User: The target is an HPr family phosphocarrier protein from Evansella: MKEKTIIIPEPGLHPEAVSNLVQLAGTYVSSLTISYHGKTVDLKSILGVLSLGIPAGTEIKIIADGEDETDALENIADYFNKQKSA
The starting minibinder is: PSREDIREVARRLGMTEEEAERFLELVREFFRWLAKKLGLTEEEGEEHFEEWVRKALEGPETFETVFNKQLAKVMEKAANQ

Modelled complex:
């Protein structure tokens, strides 16, 4: 099990970003959860992630547990870093 | 969704009415975006969003289960045009 803290970049987790993130998460075997203010949801659930209503600049934690947990965390972190550059 | 619908969503999901309104707006925008991406109109996406709200509030299925069923309907509609 591994975890990583991420600051949500501008413009935040709008619907297109959520769709792309969940699609990426779905390519991994590992269990993937997002944690925000004591709430946790399945990162592979579009509705779950949308329900968090996370604004830009918010600190979140991603928890990965499984055989590809390291690759999953690295690539998900890269996804958010690319959003900063955009 | 009506103010009453927003209030019921807030109650069932354990969030404030303001949080529920924001959540529902994000889901509405998701359906509109998805519809457009798949070659449907944004108005068709909106219709799917409204149907999801209505069916989810009827129960007994969870918001998630009804949402996934509604996604399948959007995909089916897009494939048939």
């Amino acid at each position: 099990m591994k975890e990583k803290t991420i600051i949500i970049p501008e413009p935040g987790l709008h619907p297109e970003a959520v769709s792309n993130l969940v699609q990426l998460a779905g390519t991994y075997v590992s269990s993937l959860t997002i944690s925000y203010h004591g709430k946790t949801v399945d990162l592979k659930s579009i509705l779950g992630v949308l329900s968090l209503g996370i604004p830009a600049g918010t600190e979140i934690k991603i928890i990965a547990d499984g055989e590809d947990e390291t690759d999953a965390l690295e690539n998900i972190a890269d996804y958010f870093n690319k959003q900063k550059s955009a | 969704p009506s103010r009453e619908d927003i209030r019921e969503v807030a109650r069932r999901l354990g969030m404030t009415e303001e949080e529920a309104e924001r959540f529902l707006e994000l889901v509405r925008e998701f359906f509109r975006w998805l519809a457009k991406k798949l070659g449907l109109t944004e108005e068709e996406g909106e219709e799917h969003f409204e149907e999801w709200v209505r069916k989810a509030l009827e129960g007994p299925e969870t918001f998630e289960t009804v949402f996934n069923k509604q996604l399948a309907k959007v995909m089916e509609k897009a494939a048939n045009q």
Where do they meet?

Model: The site is largely helical. Target residues I46, L47 and L50 form a hydrophobic patch, with S45 and S51 at its edges and P15, E16 and S19 alongside. The binder covers it with F23, V27, F30 and W33 from helix 2, W52 from helix 3, and E64 and F67 from helix 4. All structures and binding outcomes here are computed, not measured. Each variant is built on and compared with the reference, the best design so far.

User: The binder's W52 rests against target L47, while its M75 has no steady target contact. Would ordering W52->F/M75->K give me a better binder?

Model: No, the prediction is an equivalent binder, so the reference stands. F52 still meets L47 and K75 makes no lasting contact, though binder V27 loses touch with L47. The smaller ring seems sufficient here.

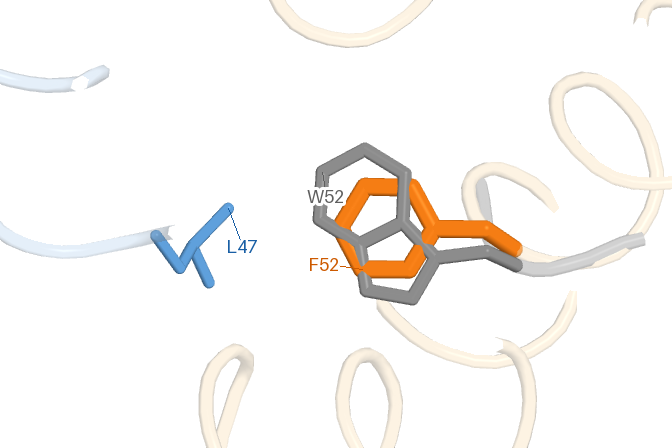
W52->F beside target L47, with the old side chain gray, the new one orange and the target's residues blue. Only one of the repeated predictions is pictured each time, with dashes for its possible hydrogen bonds; the text goes by what most predictions agree on, which may be fewer bonds.

User: Binder K69, in helix 4, has no regular contact with the target. Does K69->R strengthen the hold?

Model: No, predicted binding stays roughly where it was, and K69 remains. Arginine keeps the positive charge and likewise finds no steady partner.

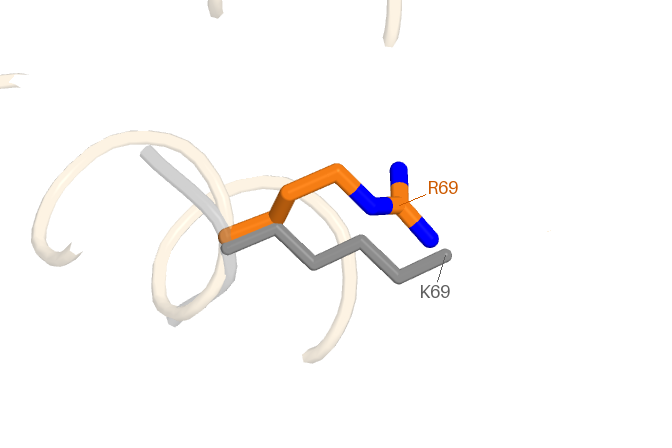
K69->R, with no target residue near enough to be drawn.

User: Binder F67 lies against target I46 and L47. Is the F67->K variant predicted to be better?

Model: No, predicted far worse. The binder cannot be placed with confidence, so new contacts are unknown. Putting a charge where a ring covered two hydrophobic side chains is probably costly.

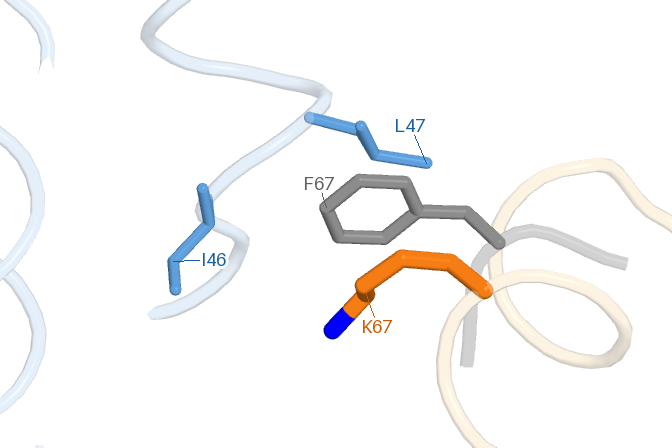
F67->K with target I46 and L47.

User: Binder L26 grazes target P15, L50 and G53, and F30 sits against P15, I46 and L50. Would L26->W/F30->V likely compromise the hold?

Model: Yes, the modelled loss is large. W26 makes fuller contact with P15, L50 and G53, but V30 keeps only P15. Valine may be too short to cover I46 and L50, although the two mutations' effects cannot be separated.

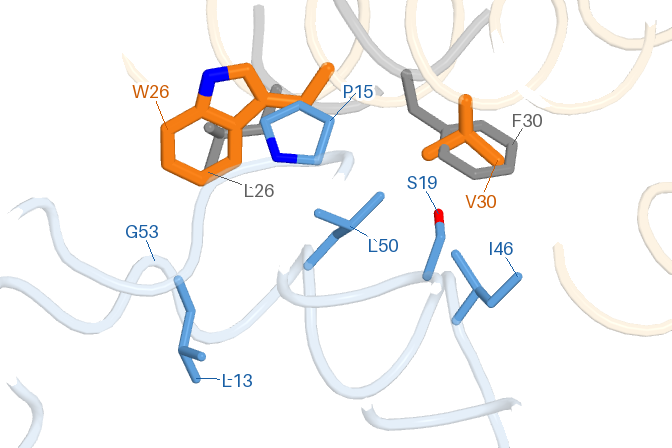
L26->W/F30->V among target L13, P15, S19, I46, L50 and G53.

User: Binder E29 only brushes target P15, and H48 in helix 3 has no steady target contact. Is E29->D/H48->F expected to keep, gain or lose binding?

Model: It is predicted to gain, and becomes the reference. D29 still just brushes P15 and F48 has no stable contact, while binder W33 now leans on P15. A small adjustment of the helices is possible, but the contacts neither explain the gain well nor show which mutation matters.

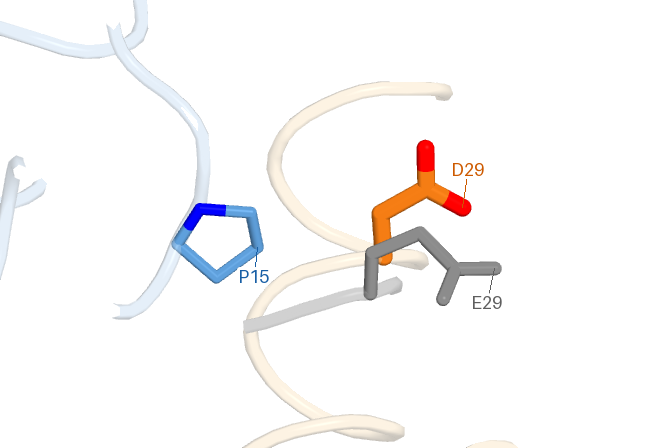
E29->D near target P15.

User: Binder L71, in helix 4, lightly touches target I46. Would ordering L71->P give me a better binder?

Model: No, a far worse one is predicted. P71 has no steady target contact, and binder E64 picks up L47. Proline lacks the backbone NH a helix needs, so it probably distorts the helix carrying E64 and F67.

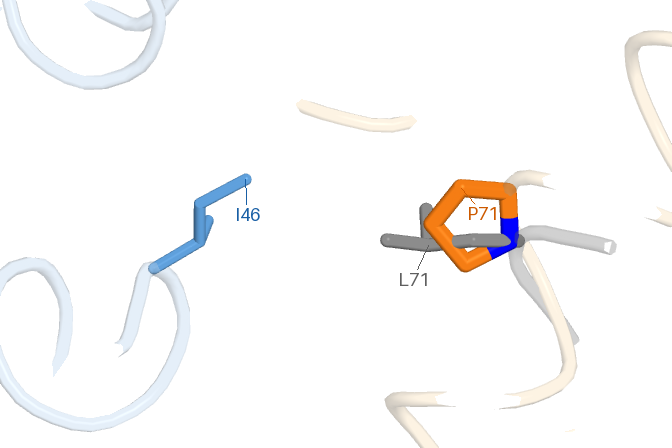
L71->P near target I46.

User: Binder V27 sits against target L47. Does V27->Y strengthen the hold?

Model: No, predicted binding gets much weaker, and no reliable arrangement of the complex emerges. Tyrosine may simply be too bulky for the space between helix 2 and L47.

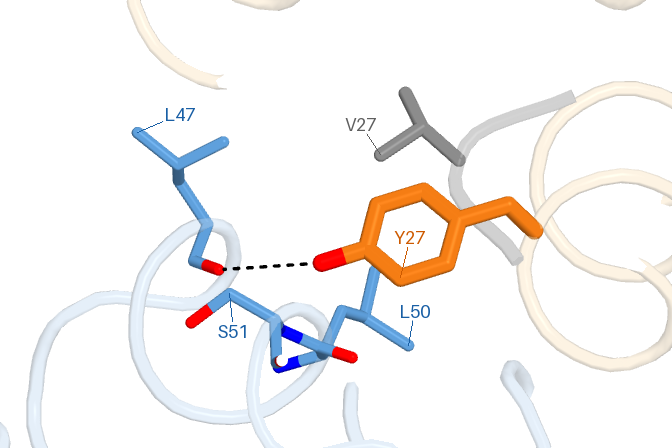
V27->Y with target L47, L50 and S51.

User: In helix 2, binder E19 forms a salt bridge with target K39, and R22 skims G53. Is E19->Q/R22->Q predicted to be better?

Model: No, predicted worse. Neither glutamine keeps a steady target contact. Losing the charge pair with K39 is a plausible cause, but removing the arginine could also contribute.

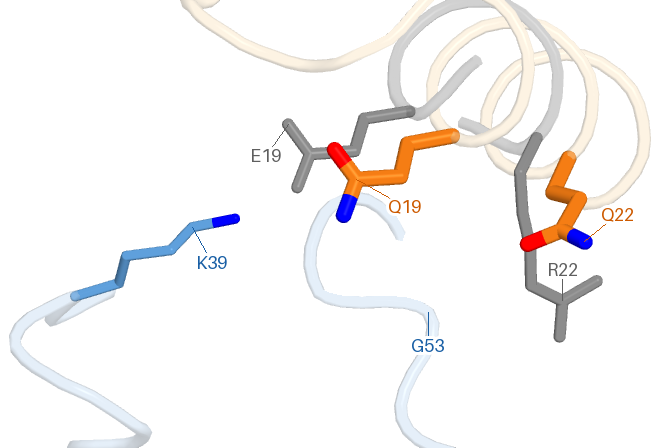
E19->Q/R22->Q with target K39 and G53.

User: Binder F30 covers target P15, I46 and L50. Would F30->Y likely compromise the hold?

Model: Unlikely; the predicted hold stays about the same, and the reference keeps F30. Y30 covers the same residues, suggesting that the ring does the work and the hydroxyl is merely tolerated.

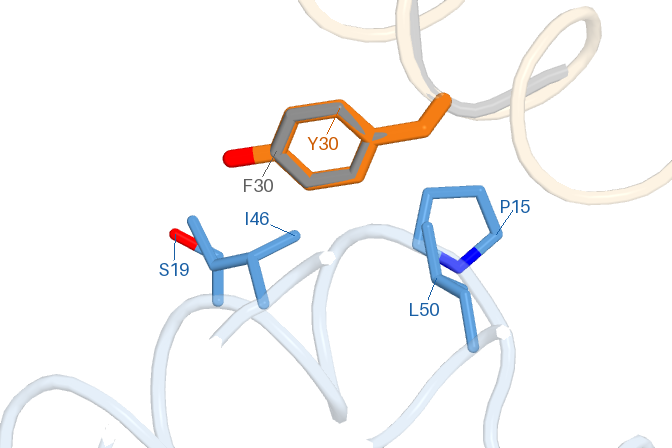
F30->Y among target P15, S19, I46 and L50.

User: In the current reference, binder L26 rests on target L50. Is L26->R expected to keep, gain or lose binding?

Model: A gain is expected, and this becomes the reference, alongside D29 and F48. R26 hydrogen-bonds to the backbone of L50 and lies against G53. Arginine probably suits this edge of the patch because its long chain can cover the glycine while its tip reaches a backbone carbonyl.

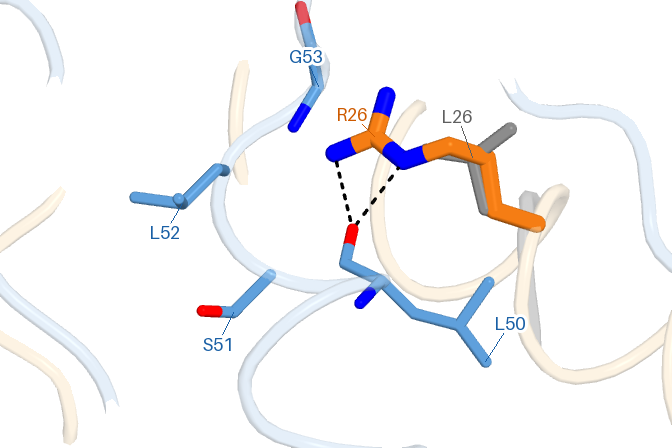
L26->R beside target L50, S51, L52 and G53.

User: Binder F30 now touches target S19 as well as P15, I46 and L50. Would ordering F30->M give me a better binder?

Model: No, a predicted equivalent, so F30 stays. M30 keeps P15, I46 and L50, and trades S19 for V18. A long hydrophobic side chain can apparently stand in for the ring.

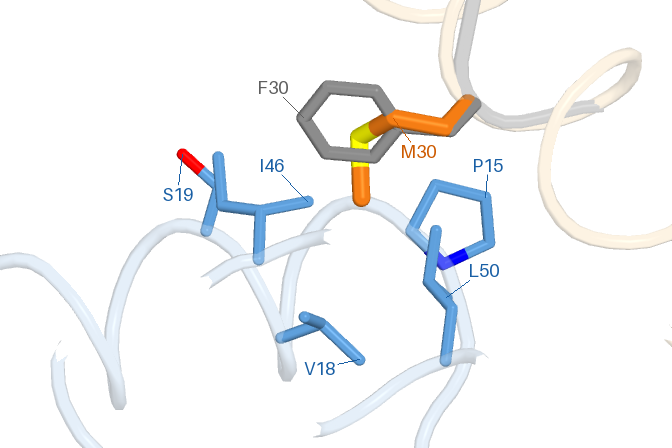
F30->M among target P15, V18, S19, I46 and L50.

User: Starting from those same phenylalanine contacts, does F30->W strengthen the hold?

Model: No, computed binding is about level, and the reference is unchanged. W30 retains P15, I46 and L50 and hydrogen-bonds to S19. That bond brings no clear benefit, perhaps because it only replaces bonds to water.

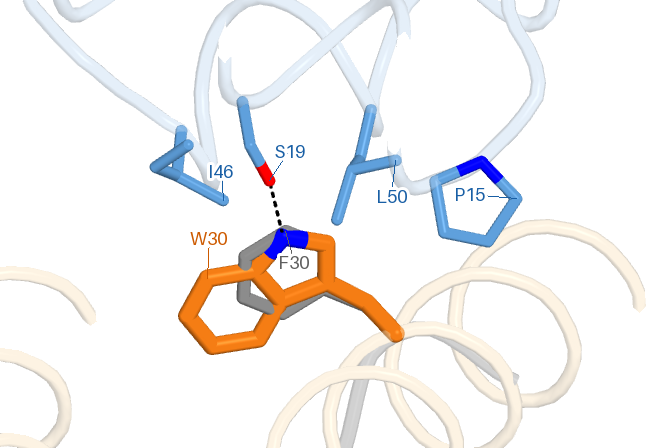
F30->W among target P15, S19, I46 and L50.

User: Binder F23 spans target L47, L50 and S51, and E64 hydrogen-bonds to S45. Is F23->A/E64->K predicted to be better?

Model: No, predicted far worse. A23 reaches only S51, K64 swaps the S45 bond for a salt bridge with target D42, and binder V27 shifts from L47 to L50. The new charge pair evidently cannot offset the losses, but either mutation could be responsible.

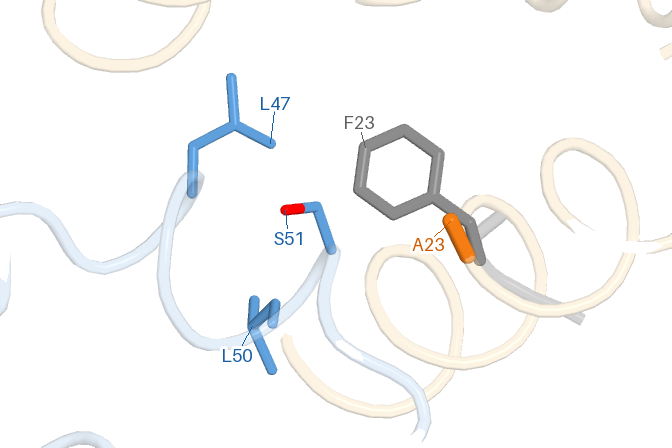
F23->A with target L47, L50 and S51.

User: With F23 again against L47, L50 and S51, would F23->Y likely compromise the hold?

Model: Unlikely; the modelled hold is much the same, and F23 stays. Y23 gives up L47 but keeps L50 and S51, so a ring over those two may be enough.

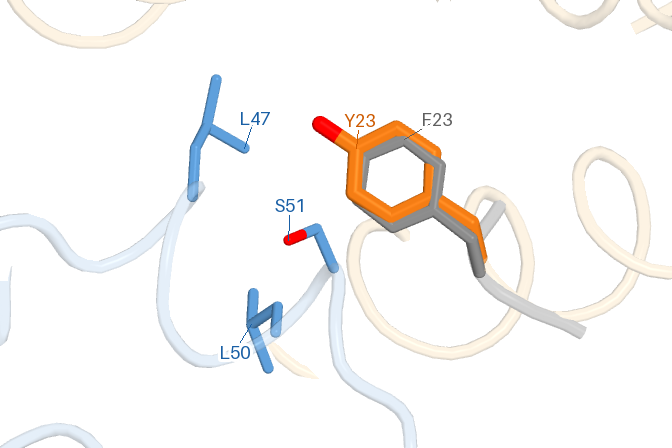
F23->Y with target L47, L50 and S51.

User: Besides those F23 contacts, binder R26 bonds to the target's L50 backbone and touches G53. Is F23->V/R26->I expected to keep, gain or lose binding?

Model: It is expected to lose a great deal. V23 meets only S51, and I26 touches L50 without the hydrogen bond or the G53 contact. V27 moves from L47 to L50, as it does with A23. Shrinking position 23 may leave a gap, though the lost arginine probably matters too.

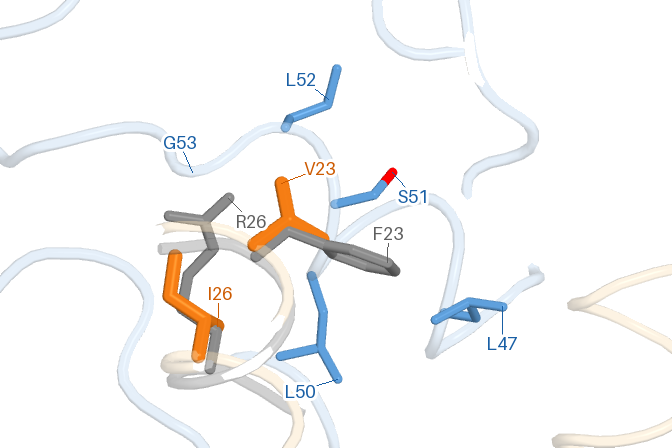
F23->V/R26->I with target L47, L50, S51, L52 and G53.

User: R26 has that same backbone bond to L50 and contact with G53. Would ordering R26->N give me a better binder?

Model: No, the prediction is a worse binder. N26 keeps the backbone bond and rests against L50, but no longer reaches G53. The bond alone seems insufficient, so arginine's length or charge likely counts too.

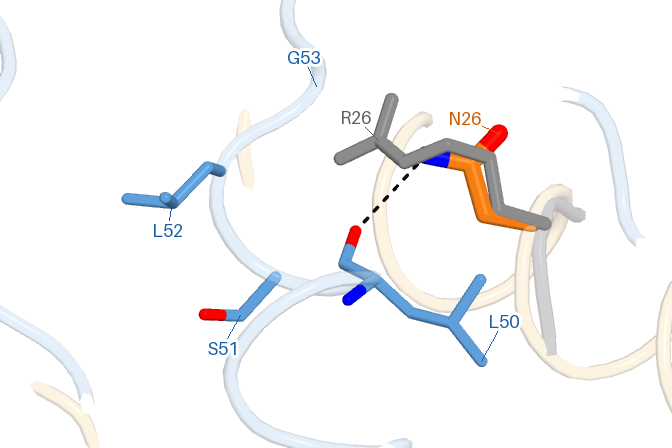
R26->N beside target L50, S51, L52 and G53.

User: Which design is best overall?

Model: The one carrying L26->R/E29->D/H48->F. It is predicted to bind far better than the start, with a confidently modelled interface. Its sequence is: PSREDIREVARRLGMTEEEAERFLERVRDFFRWLAKKLGLTEEEGEEFFEEWVRKALEGPETFETVFNKQLAKVMEKAANQ

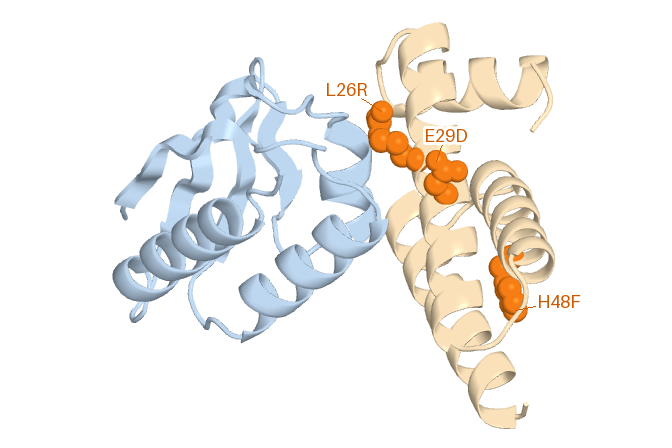
The final complex, with the target pale blue, the binder pale orange and side chains that differ from the start as orange spheres.

User: What does this target want from a binder?

Model: The predictions favor hydrophobic cover over target I46, L47 and L50, with polar contacts around the rim. On the binder, that means an aromatic ring at 23 (F or Y), a compact residue such as V at 27, a large side chain at 30 (F, Y, M or W), and F at 67. W33 covers target P15, E16 and S19, and position 52 appears to accept W or F against L47.

At the rim, they favor R26, reaching the target's L50 backbone and G53, over leucine or asparagine. Binder E64 near S45 and E19 near K39 look worth keeping, though neither is changed alone. D29 and F48 are favored as a pair, for unclear reasons.

They argue against lysine at 67, a bulky ring at 27 and proline at 71 in helix 4. Small side chains at 23 or 30 also look risky, although that evidence comes only from double mutations.